Scientist: How does a nanobody grip a helical surface where greasy side chains lie among charged and polar ones? It has to cover the former without stranding the latter away from water. Our target is an RGS domain-containing protein from Hexacorallia.

Target sequence: METAKDNKYNPKPSREEVQEWGISFEKLLTSKTGVKIFHDFLKSQYSEENLLFWLAVEKLKKETDQATFKELAQSIYRDYLSAESPKEVSIDHKTRQHIEEVLEEPDQTVYDNAQRHVYYVMYQDCYPRFIVSNVFKALLISND

Starting nanobody: EVQLVESGGGLVQAGGSLRLSCVASGIIVSKYVMAWYRQPPGNERDWVATIFRGYTGYADSVKGRFTVSRDNAKNTLYLQMNSLEPEDTATYYCWDFKSQIWGQGTLVTVSS

Modelled complex:
Amino acid sequence: METAKDNKYNPKPSREEVQEWGISFEKLLTSKTGVKIFHDFLKSQYSEENLLFWLAVEKLKKETDQATFKELAQSIYRDYLSAESPKEVSIDHKTRQHIEEVLEEPDQTVYDNAQRHVYYVMYQDCYPRFIVSNVFKALLISND
Amino acid sequence: EVQLVESGGGLVQAGGSLRLSCVASGIIVSKYVMAWYRQPPGNERDWVATIFRGYTGYADSVKGRFTVSRDNAKNTLYLQMNSLEPEDTATYYCWDFKSQIWGQGTLVTVSS
Repeated sequence: METAKDNKYNPKPSREEVQEWGISFEKLLTSKTGVKIFHDFLKSQYSEENLLFWLAVEKLKKETDQATFKELAQSIYRDYLSAESPKEVSIDHKTRQHIEEVLEEPDQTVYDNAQRHVYYVMYQDCYPRFIVSNVFKALLISND
Repeated sequence: EVQLVESGGGLVQAGGSLRLSCVASGIIVSKYVMAWYRQPPGNERDWVATIFRGYTGYADSVKGRFTVSRDNAKNTLYLQMNSLEPEDTATYYCWDFKSQIWGQGTLVTVSS
């Protein structure tokens, strides 16, 4: 009851923020509100895996504990690169092979190439689909 | 300087078709988010359609009947309107997302 009133939903983004998202995919992905809205859009389209992978790698790169880093790197492989994963992302064979070769002792760069590829795929497909969507249009008329 | 000039509006019977044009200068329509809006008499502007990098989006009220497209050689945005209904009567505006510039509009009247 108290929670529903005080924490109904996330704060509405300003019109200026929404305009920046329409100009720059990077601005969308570095906005907590933007990522949440973009994720909800992709989830409704059953196409969230690229974003989830991208976010998981961002989280991995912030991890400073070596044991936790290795565990997280290996879980990202199981969750997003395993052929049996329901959230498998599409990456080229060479990139996958390299990750598999270094996963026993991963460093901070283990997913850099895959993450760059997934970013580009989203930039070419997911992002423009969001920009032309009713969801994005509603944000533009949503005001102050 | 960005300028957008709409044309192609007019009077048409219900069930008919029209194609609107928006000739742009100062921007390249194929590279930017471009949209059509409409303002029915006595109402606010409503979103109609958006085009960005080969992707298009439509308001539910026009989906399946309207098609937004562009001609890169002419730097022109189009709105093909089919199966027109009286509710489609409005002044139609072309809009550039980046510059926030509107055209002057073109009136479409759909009679019963």

Colleague: Every structure here, and every gain, loss or lack of change, is a computed estimate rather than a measurement. Numbering runs sequentially along each chain, without an antibody scheme. Each candidate is built on and compared with the template, the best design so far.

Scientist: Take A59D in CDR2. The binder's A59 only grazes the target's N134.

Colleague: It is predicted to improve binding and becomes the template. D59 makes no lasting target contact, while the binder's Q100 gains a hydrogen bond to the target's R15. That distant change leaves the cause unclear.

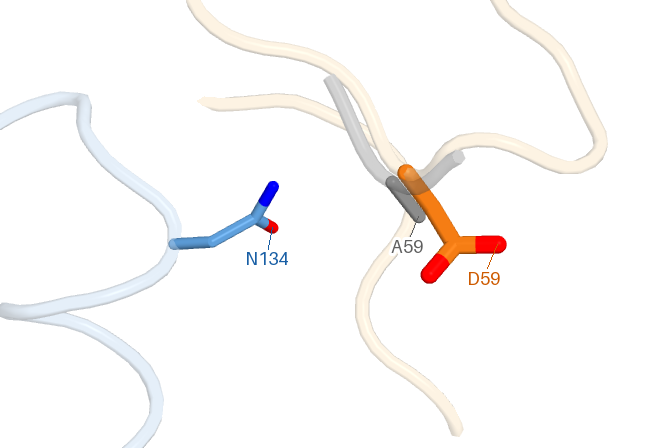
A59D near the target's N134, with the old side chain gray, the new one orange and target residues blue. The close-ups each come from a single predicted structure, whose polar contacts are dashed; only those that persist from model to model count as bonds in the text.

Scientist: What about V33P in CDR1, where valine rests against the target's I131?

Colleague: The modelled interaction gets stronger, so proline stays. It touches both I131 and G22, and the binder's Y32 now meets the target's I23. At the target's Q19, the binder's Q100 gains packing and F97 loses it; the R15 bond also goes. Proline restricts the backbone and may hold the loop in a shape that suits this nonpolar patch.

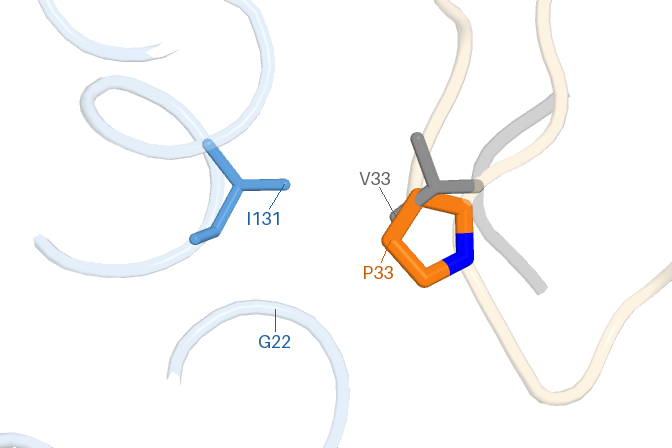
V33P with the target's G22 and I131.

Scientist: In CDR2, R53 lies against the target's Y123 and hydrogen-bonds to it, backbone included. What does R53F do?

Colleague: Predicted binding is about the same, and the template keeps arginine. Phenylalanine gives up the hydrogen bonds but contacts Y123 and P128, so extra nonpolar contact may offset the loss.

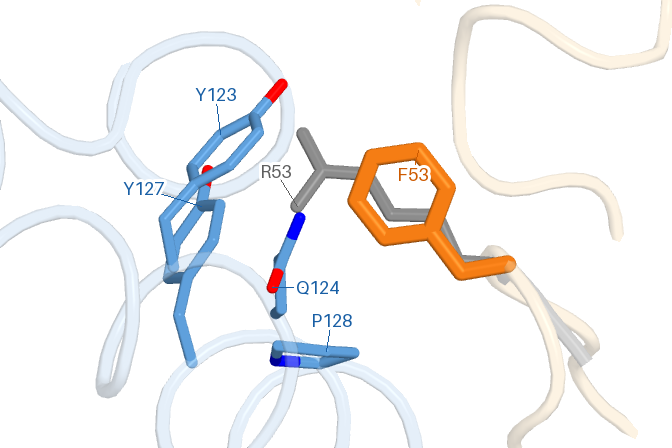
R53F with the target's Y123, Q124, Y127 and P128.

Scientist: And T50S+Y55D+Q100E? The binder's T50 touches the target's V132. Y55 hydrogen-bonds to D125 and spreads over it, P128, R129 and V132, while Q100 touches and hydrogen-bonds to Q19.

Colleague: Together they are predicted to impair binding severely, and no reliable bound arrangement emerges. Replacing a broad ring with a carboxylate near the acidic D125 could be costly, but no single mutation can take the blame.

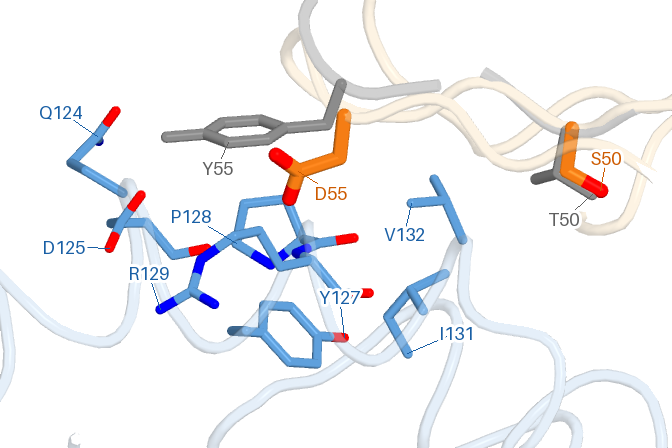
Y55D and T50S laid onto the template's pose, with the target's D125, P128, R129 and V132.

Scientist: F52 in CDR2 nestles against the target's Y127, P128 and I131. How does F52Y fare?

Colleague: It is predicted to diminish binding. Tyrosine keeps the same neighbours, but its hydroxyl finds no hydrogen bond to the target. Moving a polar group from water into a largely nonpolar spot may explain the cost.

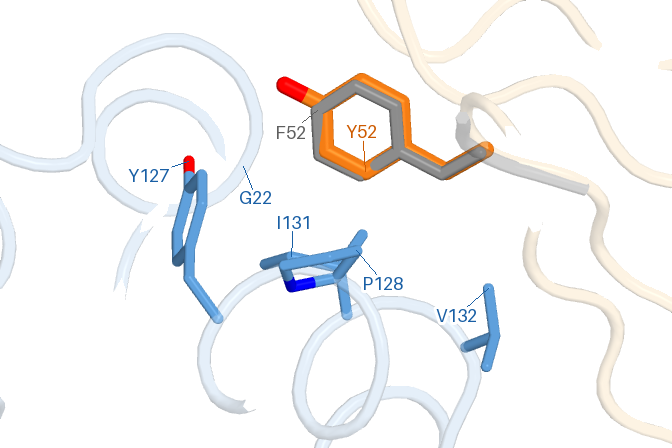
F52Y with the target's Y127, P128 and I131.

Scientist: Consider Y32H, in CDR1, where tyrosine leans on the target's I23.

Colleague: The modelled interaction gets weaker. Histidine only brushes I23, and the binder's Q100 loses its packing against Q19. A smaller, more polar ring probably covers isoleucine less well.

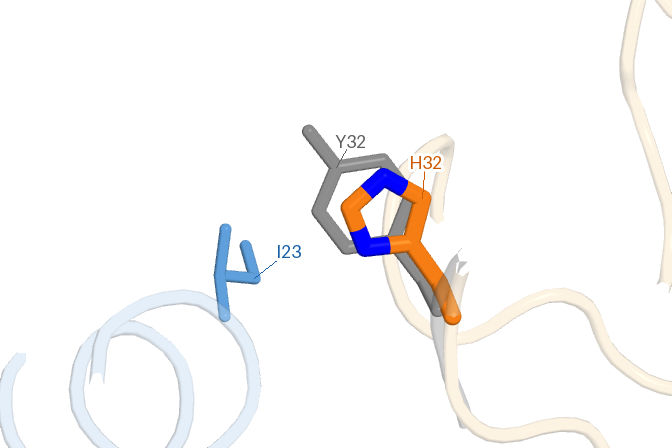
Y32H with the target's I23.

Scientist: What about Y55H, changing the ring that bonds to the target's D125 and covers P128, R129 and V132?

Colleague: This candidate is predicted to impair binding. Histidine touches the same residues without the hydrogen bond, and the binder's R53 picks up contact with P128. Either the missing bond or the smaller, more polar ring could be responsible.

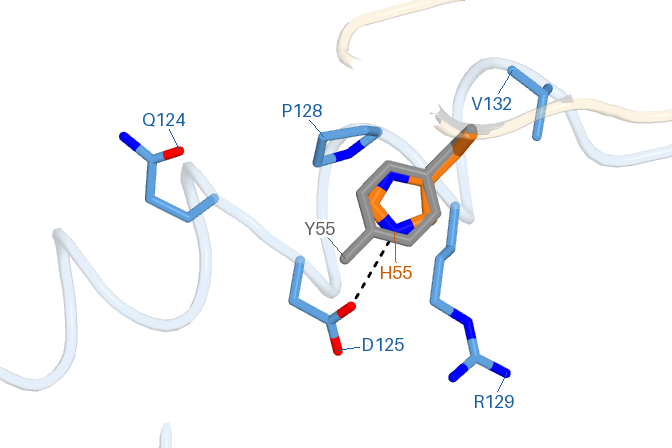
Y55H with the target's D125, P128, R129 and V132.

Scientist: And F52W, at the phenylalanine beside the target's Y127, P128 and I131?

Colleague: Tryptophan is predicted to diminish binding, though it contacts those same residues. Like tyrosine, it adds both bulk and a polar group, which suggests that this spot suits the size and plain hydrocarbon surface of phenylalanine.

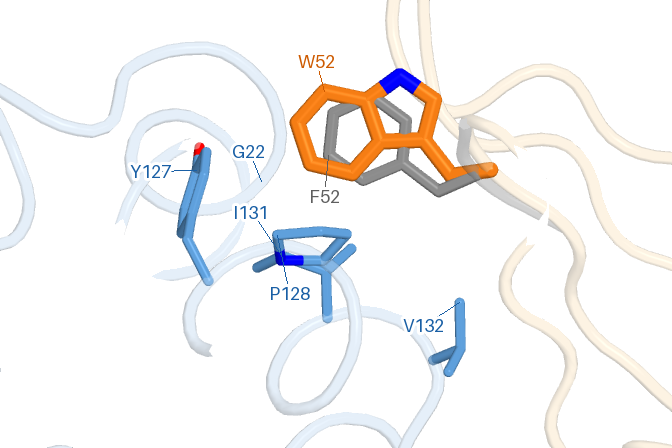
F52W with the target's Y127, P128 and I131.

Scientist: Take T50S+R53Y+F97Y. The binder's T50 meets the target's V132, R53 touches and bonds to Y123, and F97 in CDR3 lies against F136 and L140.

Colleague: The modelled interaction gets much weaker. S50 and Y97 keep their partners, and Y53 touches Y123 and P128, still bonding to Y123 but no longer to its backbone. The binder's Y55 loses V132. Removing a methyl group and adding a hydroxyl beside nonpolar residues might both hurt, but their effects can't be separated.

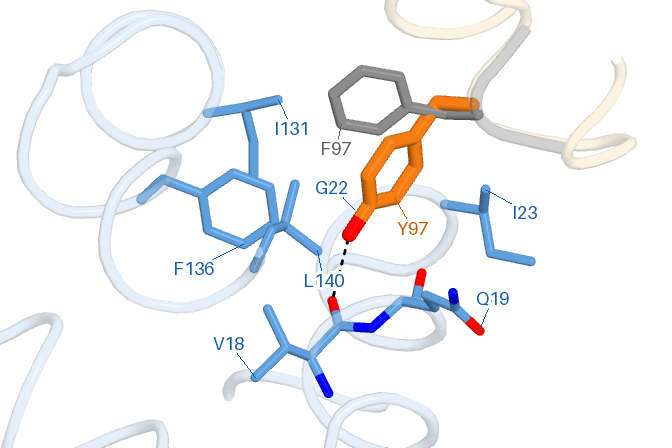
F97Y with nearby target residues, including I23, F136 and L140.

Scientist: G57 in CDR2 makes only glancing contact with the target's V132. What happens with G57I?

Colleague: It is predicted to impair binding sharply. Isoleucine reaches V132, S133 and N134, and the binder's R53 gains P128. However, the binder's W47 loses packing with N134, Y55 with D125, and Q100 with Q19. The added bulk seems to disturb the wider fit, so new local contacts need not mean a better interface.

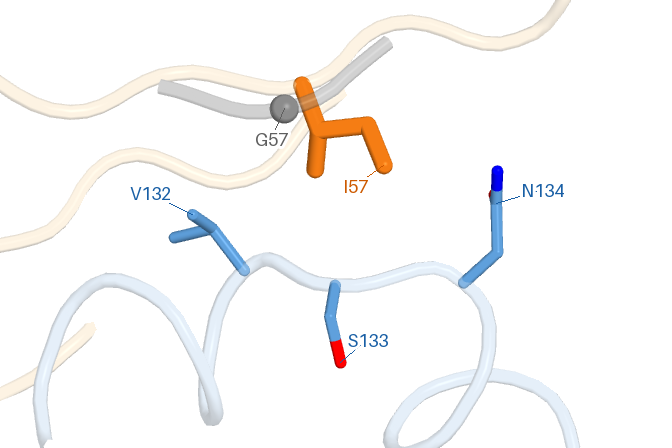
G57I with the target's V132, S133 and N134.

Scientist: How about Y55N, replacing the tyrosine that spans the target's D125, P128, R129 and V132?

Colleague: The modelled interaction becomes far weaker, with no trustworthy placement of the nanobody. Asparagine can form hydrogen bonds, but probably offers too little surface to replace the ring.

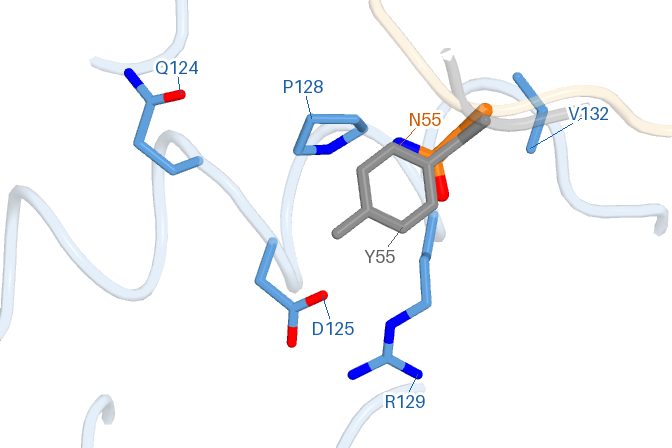
Y55N with the target's D125, P128, R129 and V132.

Scientist: What of Y32K+R53A+Q100S? These binder residues contact the target's I23, Y123 and Q19 respectively, with R53 and Q100 also forming hydrogen bonds.

Colleague: The combination is predicted to diminish binding greatly, and the binding geometry is uncertain. It may remove too much support across the CDRs at once, though each mutation's share is unknown.

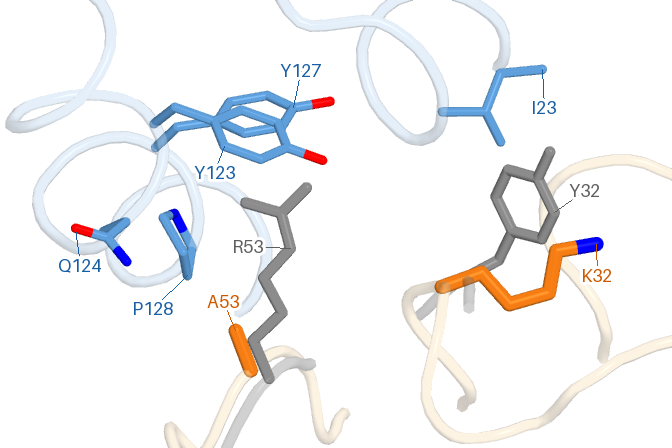
R53A and Y32K with the target's I23, Y123 and P128.

Scientist: Consider R53K+G54R+W95H. R53 touches and bonds to the target's Y123, while the binder's G54 in CDR2 and W95 in CDR3 have no consistent target contact.

Colleague: This candidate is predicted to boost binding, and all three mutations enter the template. K53 loses the hydrogen bonds but lies along Y123, Q124 and P128. R54 forms a salt bridge with D125 and a hydrogen bond to the Q124 backbone, while H95 has no stable contact. Pairing arginine with the target's carboxylate is a plausible source of the gain, but no candidate isolates it.

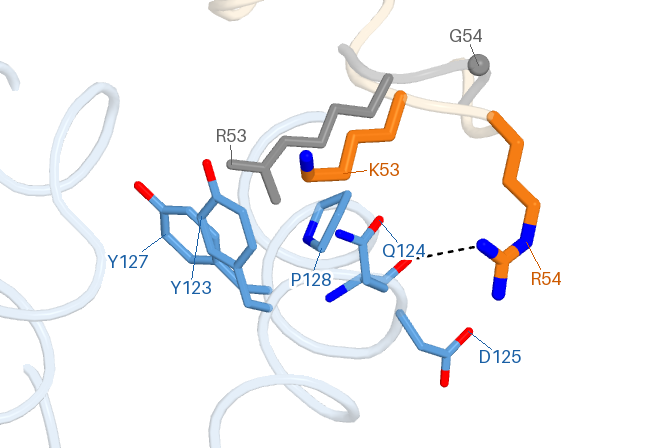
R53K and G54R with the target's Y123, Q124, D125 and P128.

Scientist: On that template, what does Y55K do? Tyrosine still bonds to the target's D125 and covers P128, R129 and V132.

Colleague: Lysine is predicted to impair binding heavily, leaving no dependable pose. It could in principle pair with D125, but a flexible chain is probably a poor substitute for a flat ring, and its charge would be near the target's R129 and the binder's R54.

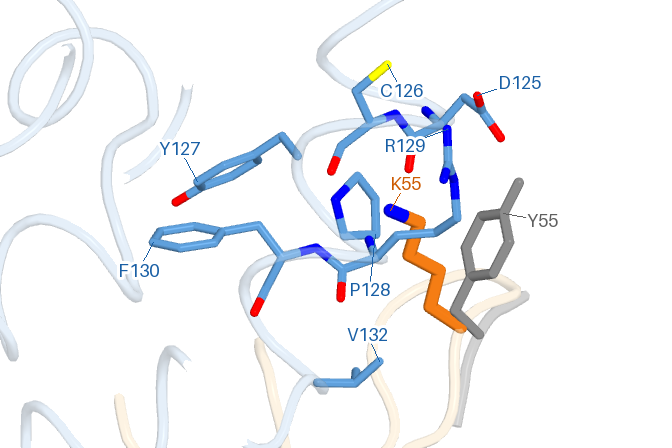
Y55K laid onto the template's pose, with the target's D125, P128, R129 and V132.

Scientist: And Y32E, where the tyrosine meets the target's I23?

Colleague: Here the modelled interaction gets much weaker. Glutamate has no sustained target contact, although the binder's F97 gains one with L140. Taken with histidine, this suggests that I23 needs a broad, mostly nonpolar partner, and a carboxylate prefers water.

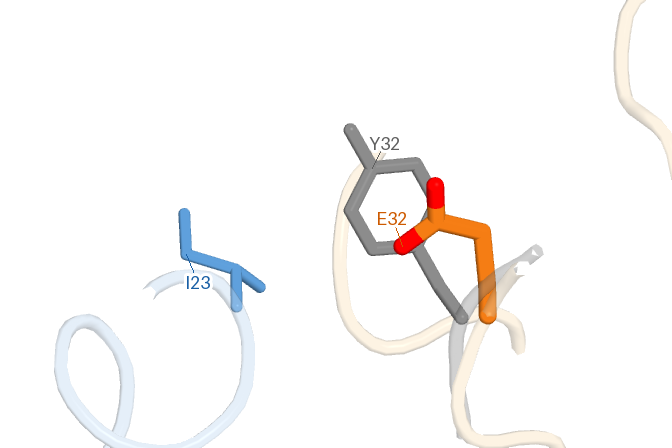
Y32E with the target's I23.

Scientist: What about G57R, at the glycine that skims the target's V132?

Colleague: It is predicted to diminish binding drastically, and the complex can't be placed with confidence. Arginine and isoleucine differ chemically but are both bulky, so the position may lack room or need glycine's backbone freedom.

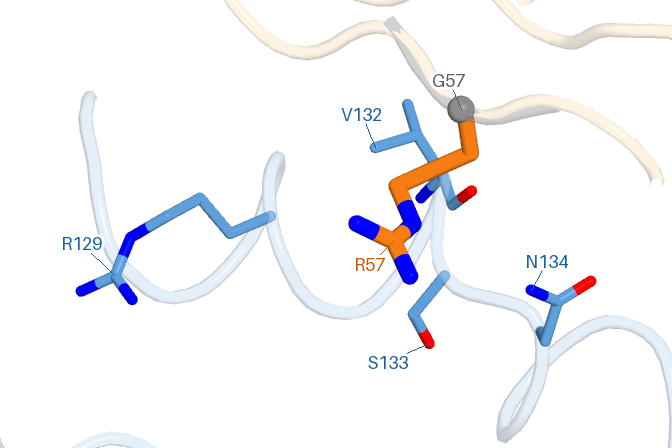
G57R laid onto the template's pose, with the target's R129, V132, S133 and N134.

Scientist: How does Y55F fare? Tyrosine's hydroxyl bonds to the target's D125, and its side chain also contacts P128, R129 and V132.

Colleague: Predicted binding is essentially unchanged, so the template keeps tyrosine. Phenylalanine retains the packing without the hydrogen bond. The ring therefore seems to matter more than the hydroxyl, and histidine's shortfall more likely reflects its size and polarity.

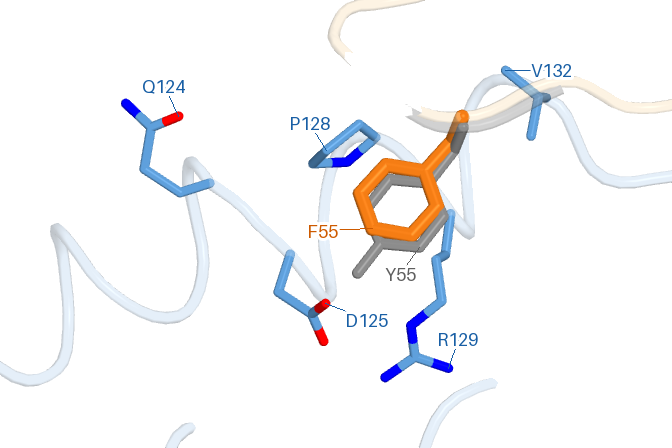
Y55F with the target's D125, P128, R129 and V132.

Scientist: Which design comes out best overall?

Colleague: The one carrying V33P+R53K+G54R+A59D+W95H. It is predicted to improve binding greatly over the start, and its modelled interface is confident.

Final nanobody: EVQLVESGGGLVQAGGSLRLSCVASGIIVSKYPMAWYRQPPGNERDWVATIFKRYTGYDDSVKGRFTVSRDNAKNTLYLQMNSLEPEDTATYYCHDFKSQIWGQGTLVTVSS

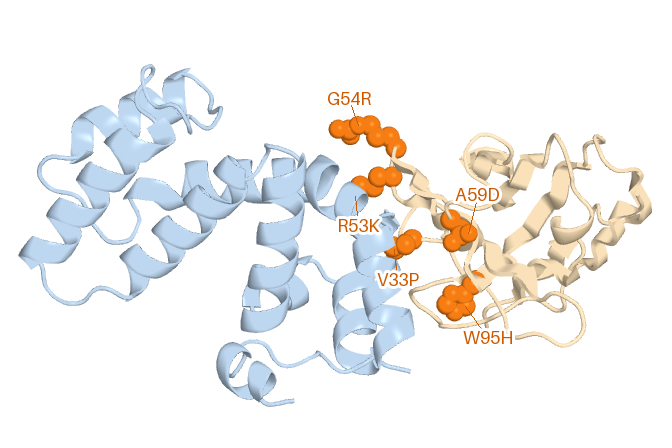
The final complex, with the target pale blue, the binder pale orange and side chains that differ from the start as orange spheres.

Scientist: So what does this target want from a binder?

Colleague: The predictions favor an aromatic core in CDR2: phenylalanine at 52 against the target's Y127, P128 and I131, and tyrosine or phenylalanine at 55 across D125, P128, R129 and V132. In CDR1, they favor tyrosine at 32 against I23 and proline at 33 beside I131. R54 pairing with D125 is favored as part of a set with K53 and H95, and aspartate at 59 is favored without a clear contact to explain it.

Around that core, the binder's T50 meets the target's V132, framework W47 meets N134 and K137, and Y37 hydrogen-bonds to K137. In CDR3, F97 touches G22, K98 touches I23, and Q100 bonds to Q19, though none of these surrounding residues is tested alone.

The predictions argue against bulk in place of G57, larger or more polar rings at 52, and smaller polar or charged replacements at 32 and 55. They favor well-fitted rings over the nonpolar patches, with charge supplied alongside those rings.